Designing a minibinder against a Streptococcus MmcQ/YjbR family protein

The target is an MmcQ/YjbR family DNA-binding protein from Streptococcus.

Target sequence: MKAQDKIEFCKEVGQSLPGAKVYFRDGWDCFYFDLEGKYFAMMGVDEDAYITLKNNPDKNEELRQVYSDVIRPGYYTSKKHWNSIDLHAEEITSNMLEQLIKESYNLVFATLTKKGIVCLKQMKL

Starting binder: GYEAIVEASTPDEVQEIMNGLIEEARALLAEDTEEGADRADDVLDEMQDLAFAITAKGGRIDGDDADKLNLYAFVLFRLIRKRRRQIRRRRARR

This is the structural model for those sequences.
């Protein structure tokens, strides 16, 4: 599967998730996977094709150990919750991408539910 | 650093500082020059300092400001590298 095919597949998976919106941000050259104002993925396109996804720190470290050349920390100050996945790499399959996108969505969704309850209580709005 | 500023600031004021850094970096990259990319890299360092200060203060109450800033910083980091590669390729072609 070519990197471009993986990009389109990731967009389709993200768009299929309840409440999710996937859109391109001019000036950032990146697709944002948005759930109620929080991002569960960011995806670079073209020659810098990657997807950055949230997961448990232990899972993210395991992925980096297994896929050391193609999965890297999302950013040094991110506290290990984000990995960046090279979409050019052949070992990165569509099944794997679908699973990891859904895991990121679920983690962000769970955070929104807790935060939403707290915000409603605090704001009384 | 940003420790004193974050300590003295409201969450909304911290978000305004974050948004300002993000927009400044984007504008510098839009210049499409190696100098613009170098200056955007300096802004990235500022974003890292701000994210660290937010985390150190315990802005973990919502956690979102530091997490959001780190995610934007990652996108910016990759965009800076992409722009530098594009600029070098144009110079090498003649």
């Amino acid at each position: 599967m070519k990197a471009q095919d993986k990009i389109e597949f990731c967009k389709e998976v993200g768009q299929s998730l309840p409440g999710a919106k996937v859109y391109f941000r001019d000036g950032w050259d990146c697709f944002y996977f948005d759930l109620e104002g929080k991002y569960f993925a960011m995806m670079g396109v073209d020659e810098d094709a990657y997807i950055t996804l949230k997961n448990n720190p232990d899972k993210n470290e395991e992925l980096r150990q297994v896929y050391s050349d193609v999965i890297r920390p999302g950013y040094y100050t991110s506290k290990k919750h984000w990995n960046s996945i090279d979409l050019h790499a052949e070992e990165i399959t569509s099944n794997m991408l679908e699973q990891l996108i859904k895991e990121s969505y679920n983690l962000v969704f769970a955070t929104l539910t807790k935060k939403g309850i707290v915000c409603l209580k605090q704001m009384k709005l | 650093g940003y420790e004193a500023i974050v300590e003295a600031s409201t969450p909304d004021e911290v978000q305004e500082i974050m948004n300002g850094l993000i927009e400044e970096a984007r504008a510098l990259l839009a210049e499409d020059t190696e100098e613009g990319a170098d200056r955007a890299d300096d802004v990235l360092d500022e974003m890292q300092d701000l994210a660290f200060a937010i985390t150190a203060k315990g802005g973990r109450i919502d956690g979102d400001d530091a997490d959001k800033l780190n995610l934007y910083a990652f996108v910016l980091f990759r965009l800076i590298r992409k722009r530098r590669r594009q600029i070098r390729r144009r110079r090498a072609r003649r």

Every structure and binding outcome here is a computer prediction, with nothing measured.

Problem: The starting binder is the first template, meaning the best design so far. How does it fare with proline in place of Thr10, in a loop?

Solution: The design ranks worse. Thr10 has no lasting contact with the target, yet with proline the complex cannot be modelled reliably. Proline may strain the binder's own backbone; the contacts offer no explanation.

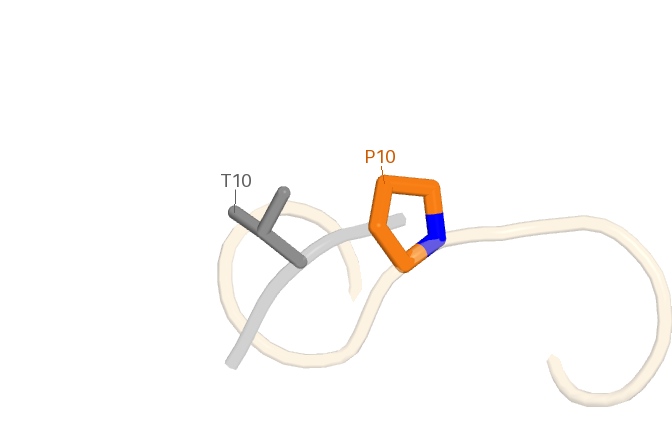
Proline in place of Thr10, with no target residue near enough to draw; close-ups show old side chains in gray, new ones in orange and target residues in blue. Throughout, dashed lines are the polar contacts of just the one model drawn; the text counts only contacts that most of the models share.

Problem: What comes of glutamate in place of Thr55, in the binder's third helix?

Solution: This ranks worse than the template. Thr55 only grazes the target's Lys79, and glutamate leaves the binder's placement uncertain. An acid near a lysine looks attractive, but the longer, charged side chain may not fit here.

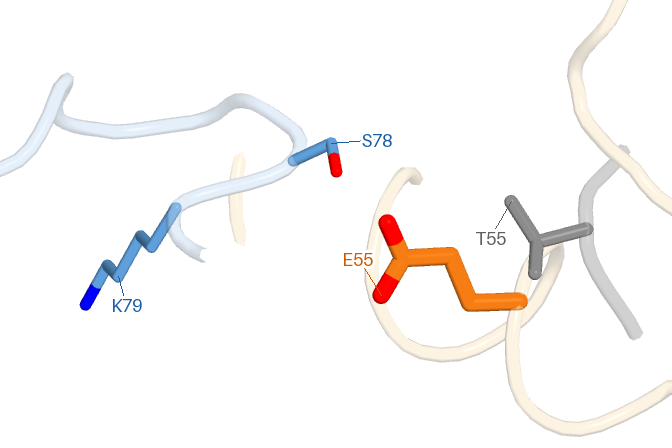
Glutamate in place of Thr55, with target Ser78 and Lys79.

Problem: How does methionine in place of Arg78, in the fourth helix, compare?

Solution: It ranks better and becomes the template. Arg78 forms a salt bridge with target Asp48, hydrogen-bonds to Ser84 and lies against Tyr50. Methionine gives up the polar bonds but rests against Asp48 and Tyr50, while binder Leu71 gains contact with target Thr52. A flexible, nonpolar side chain may cost less to bury here than a charged one.

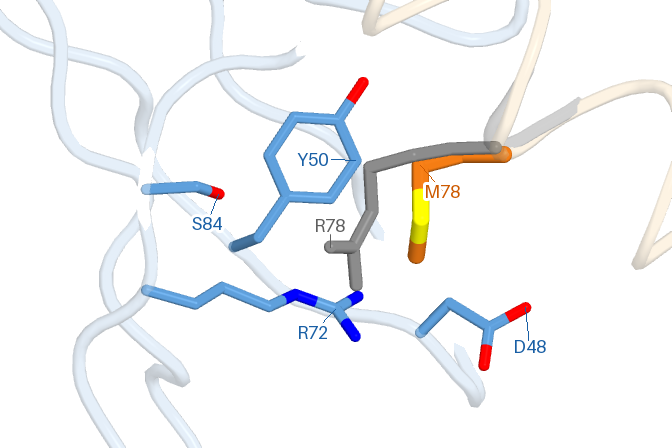
Methionine in place of Arg78, with target Asp48, Tyr50, Arg72 and Ser84.

Problem: What happens with glutamate in place of Asp67, in the fourth helix?

Solution: The ranking is far worse. Asp67 pairs with target Lys54 and both touches and hydrogen-bonds to Trp82. With glutamate, no dependable arrangement of the complex emerges. Since the charge is unchanged, these bonds probably depend on aspartate's shorter reach.

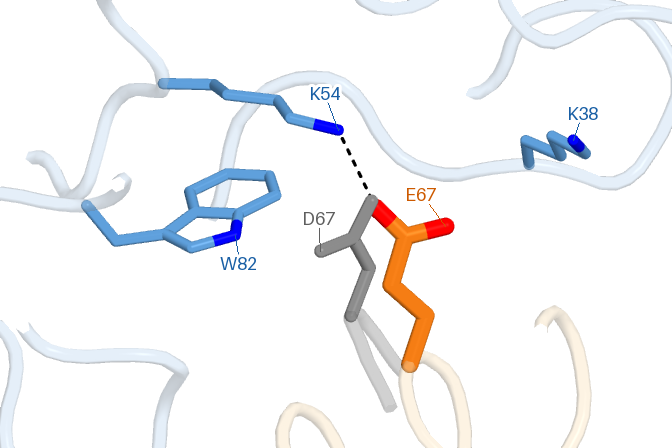
Glutamate in place of Asp67, with target Lys38, Lys54 and Trp82.

Problem: What is the effect of alanine in place of Gly58, in the third helix?

Solution: The design ranks far better and is the new template. Gly58 has no consistent target contact, and alanine merely brushes target Thr77, but the binder shifts. Its Gln15 now hydrogen-bonds to target Arg25, and its Gln15 and Met18 meet target Trp28. Binder Ile22, Gln48 and Asp64 lose their respective contacts with target Trp28, Tyr76 and Lys38. Alanine favors a helix more than glycine does, so the gain may come from a firmer helix and the new seating.

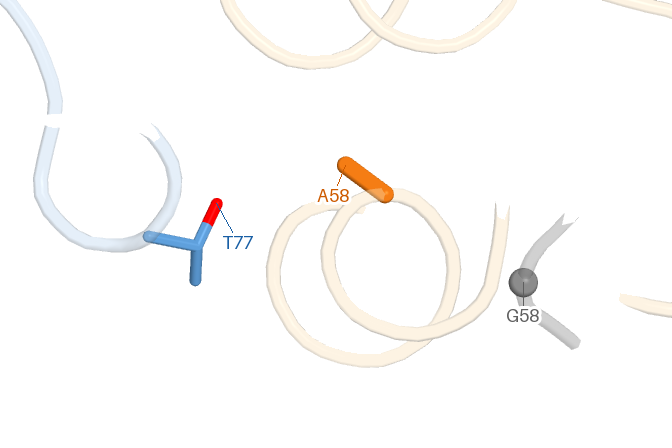
Alanine in place of Gly58, with target Thr77 and the old binder laid onto the new pose.

Problem: How does the binder fare with glutamine in place of Glu46, also in the third helix?

Solution: It ranks about the same, so the template stays. Neither side chain keeps up a contact with the target, which probably explains why the charge matters so little.

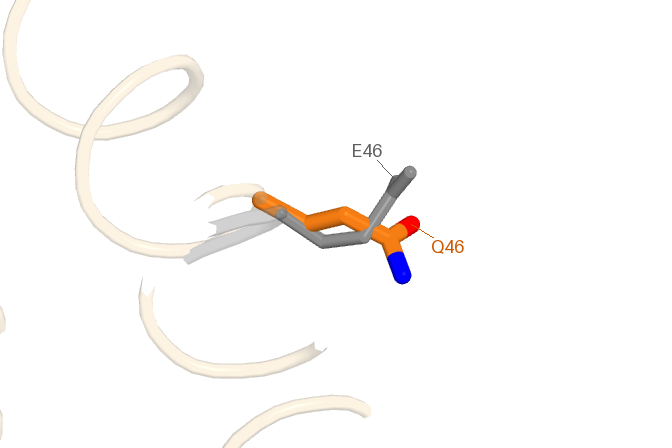
Glutamine in place of Glu46, with no target residue near enough to draw.

Problem: What about alanine in place of Gly59, in the same helix?

Solution: The ranking hardly moves, and the swap is not kept. Glycine and alanine both just skim target Thr77, though binder Asp67 gains contact with target Tyr39. The benefit of alanine at position 58 does not extend to its neighbor.

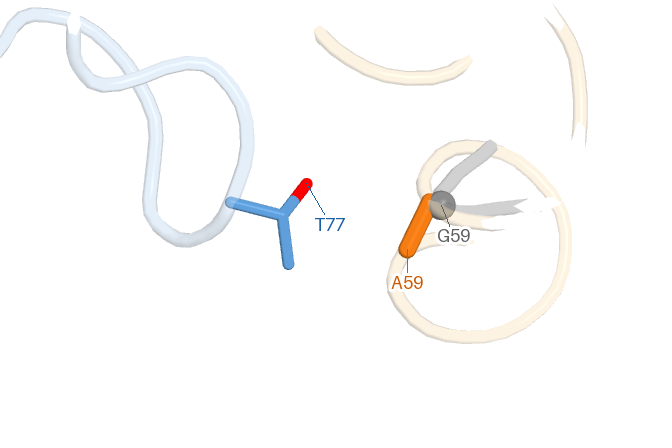
Alanine in place of Gly59, with target Thr77.

Problem: Where does isoleucine in place of Lys68, in the fourth helix, leave the design?

Solution: It ranks roughly level with the template, which is retained. Lys68 scarcely reaches target Gly37, whereas isoleucine leans on Tyr39, and binder Asp64 regains its salt bridge with target Lys38. Added contacts do not necessarily lift a design.

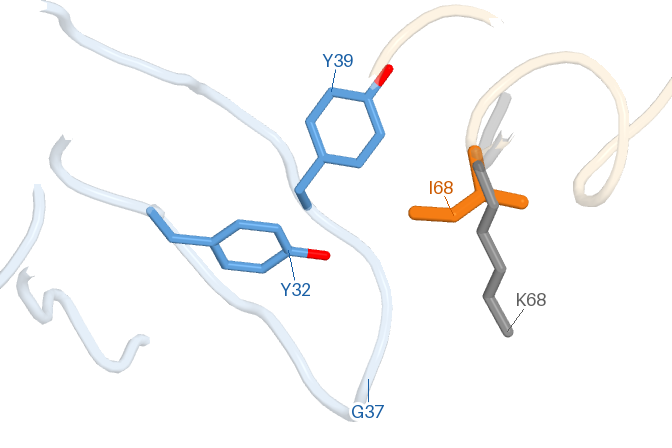
Isoleucine in place of Lys68, with target Tyr32, Gly37 and Tyr39.

Problem: What follows from serine in place of Arg83, further along the fourth helix?

Solution: The ranking is essentially unchanged, as the template remains. Serine loses arginine's salt bridge with target Asp29 and forms no regular contact of its own, while binder Phe52 meets target Tyr76. The bridge seems dispensable, or else the new contact offsets its loss.

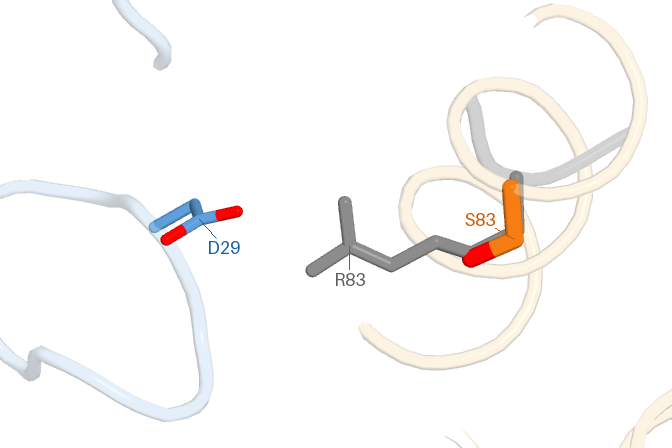
Serine in place of Arg83, with target Asp29.

Problem: How does histidine in place of Leu79, in the fourth helix, perform?

Solution: This design ranks worse. Leu79 lies against target Trp28 and Asp29; histidine keeps both contacts and adds a hydrogen bond to the Trp28 backbone. Elsewhere, binder Asn70, Phe74 and Met78 gain contacts, but Gln15 loses target Arg25, Phe74 loses Tyr50 and Arg83 loses Asp29. The polar ring may unsettle a fit that suits leucine.

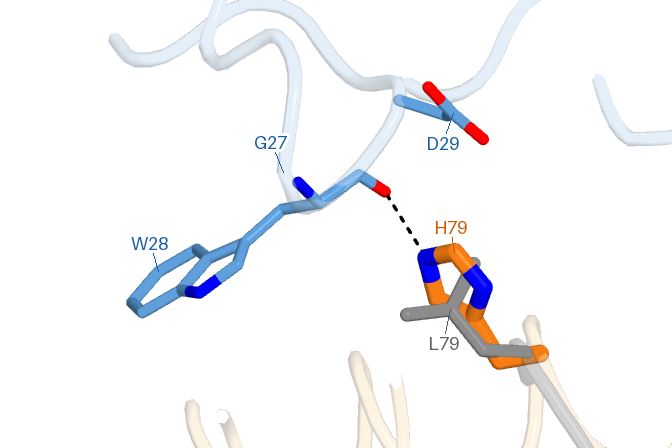
Histidine in place of Leu79, with target Gly27, Trp28 and Asp29.

Problem: What is the result of phenylalanine in place of Val75, in the middle of the fourth helix?

Solution: It ranks far worse. Val75 nestles against target Trp28, and with phenylalanine the prediction cannot place the binder with confidence. Both are hydrophobic, so the likely trouble is a ring too large for the space.

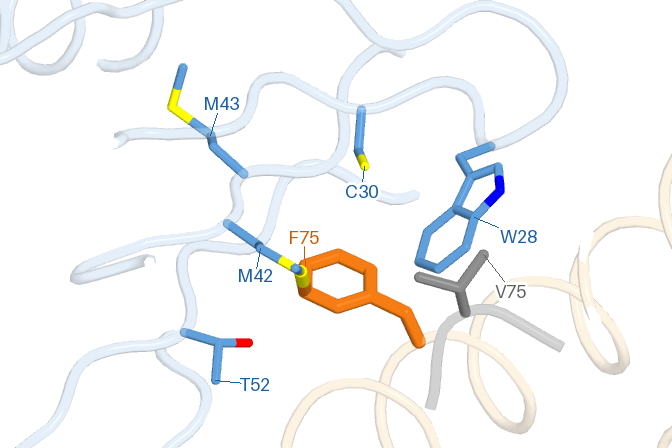
Phenylalanine in place of Val75, with target Trp28, Cys30, Met42, Met43 and Thr52.

Problem: How does lysine in place of Leu71, one helical turn earlier, compare?

Solution: Lysine ranks worse. Leu71 sits among target Trp28, Tyr32, Tyr39 and Met42. Lysine touches them all and hydrogen-bonds to Tyr32. Binder Arg26 and Asp64 gain salt bridges with target Asp26 and Lys38, while binder Asp67 loses a backbone hydrogen bond with target Tyr39. Burying a charge in this largely aromatic pocket probably costs more than the new bonds repay.

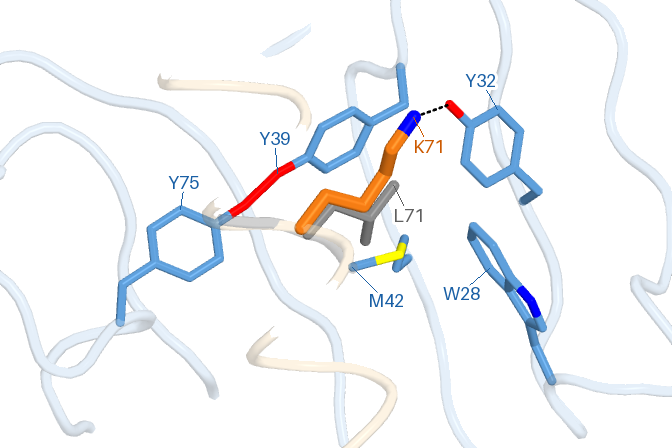
Lysine in place of Leu71, with target Trp28, Tyr32, Tyr39, Met42 and Tyr75.

Problem: What happens with isoleucine in place of Arg85, toward the end of the fourth helix?

Solution: A worse ranking results. Arg85 forms salt bridges with target Glu47 and Asp48, while isoleucine holds no contact. This acidic loop appears to reward a long, positively charged partner.

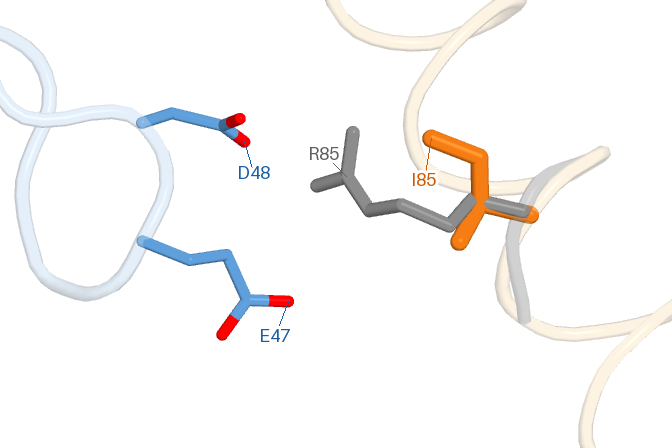
Isoleucine in place of Arg85, with target Glu47 and Asp48.

Problem: How does the binder do with lysine in place of Asn70, in the fourth helix?

Solution: It ranks worse than the template. Asn70 lightly touches target Thr77 and Ser78. Lysine presses more firmly on Thr77, and binder Arg26 and Asp64 gain salt bridges with target Asp26 and Lys38. However, binder Asp67 loses its bridge with target Lys54, perhaps because the added positive charge competes for the aspartate.

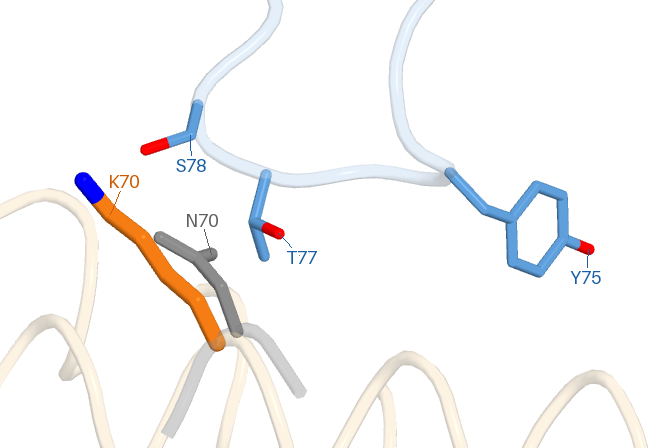
Lysine in place of Asn70, with target Tyr75, Thr77 and Ser78.

Problem: What comes of asparagine in place of Phe74, in the fourth helix?

Solution: The design ranks better and takes over as the template. Phe74 rests against target Tyr50, Gly74 and Tyr75. Asparagine instead lies against Met42 and Tyr50 and hydrogen-bonds to Tyr50 and Thr52, while binder Lys82 gains a salt bridge with target Asp48. A small amide can plausibly satisfy these hydroxyl-bearing residues in a way that a nonpolar ring cannot.

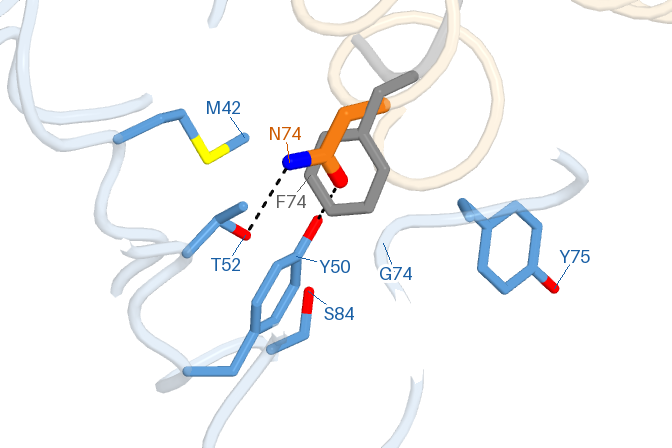
Asparagine in place of Phe74, with target Met42, Tyr50, Thr52, Gly74, Tyr75 and Ser84.

Problem: What is the effect of phenylalanine in place of Asn19, in the second helix?

Solution: The swap ranks worse and is dropped. Asn19 hydrogen-bonds to target Trp28, which phenylalanine only grazes. The backbone hydrogen bond between binder Asp67 and target Tyr39 also disappears, as does the bridge from binder Lys82 to target Asp48. This side of Trp28 seems to suit a polar partner.

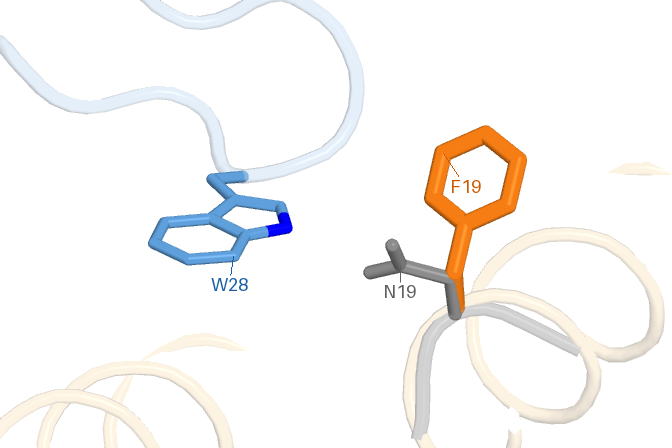
Phenylalanine in place of Asn19, with target Trp28.

The best design overall carries alanine in place of Gly58, asparagine in place of Phe74 and methionine in place of Arg78. It ranks far better than the starting binder, and its interface is predicted with confidence.

Final binder: GYEAIVEASTPDEVQEIMNGLIEEARALLAEDTEEGADRADDVLDEMQDLAFAITAKAGRIDGDDADKLNLYANVLFMLIRKRRRQIRRRRARR

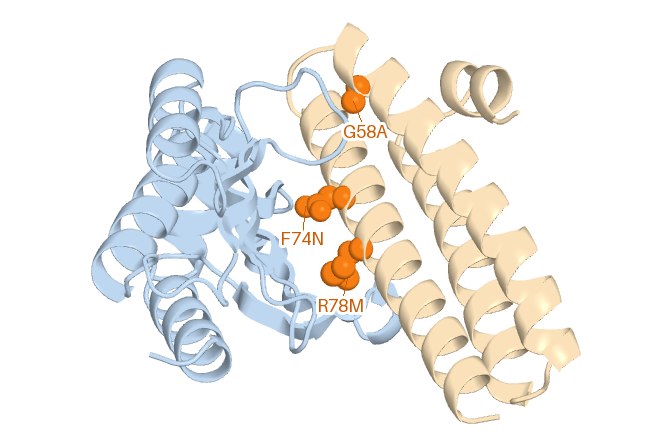
The final complex, with the target in pale blue, the binder in pale orange and side chains that differ from the start as orange spheres.

The predictions favor an interface carried mainly by the binder's fourth helix. Around target Trp28 they favor modestly sized hydrophobic side chains: Leu71, Val75 and Leu79. Beside target Tyr50 they prefer the small, hydrogen-bonding Asn74 and the flexible, uncharged Met78. Charge is favored at either end of this patch, where binder Asp67 meets target Lys54 and Trp82, and binder Arg85 meets target Glu47 and Asp48. On the other helices, the models favor Ala58 over glycine and polar Asn19 against target Trp28.

The swaps to avoid, by these predictions, are above all a longer acid at binder position 67 and a bulky ring at 75. Lysine at 70 or 71, histidine at 79, isoleucine at 85, phenylalanine at 19, glutamate at 55 and proline at 10 are also disfavored, while positions 46, 59, 68 and 83 tolerate the swaps tried.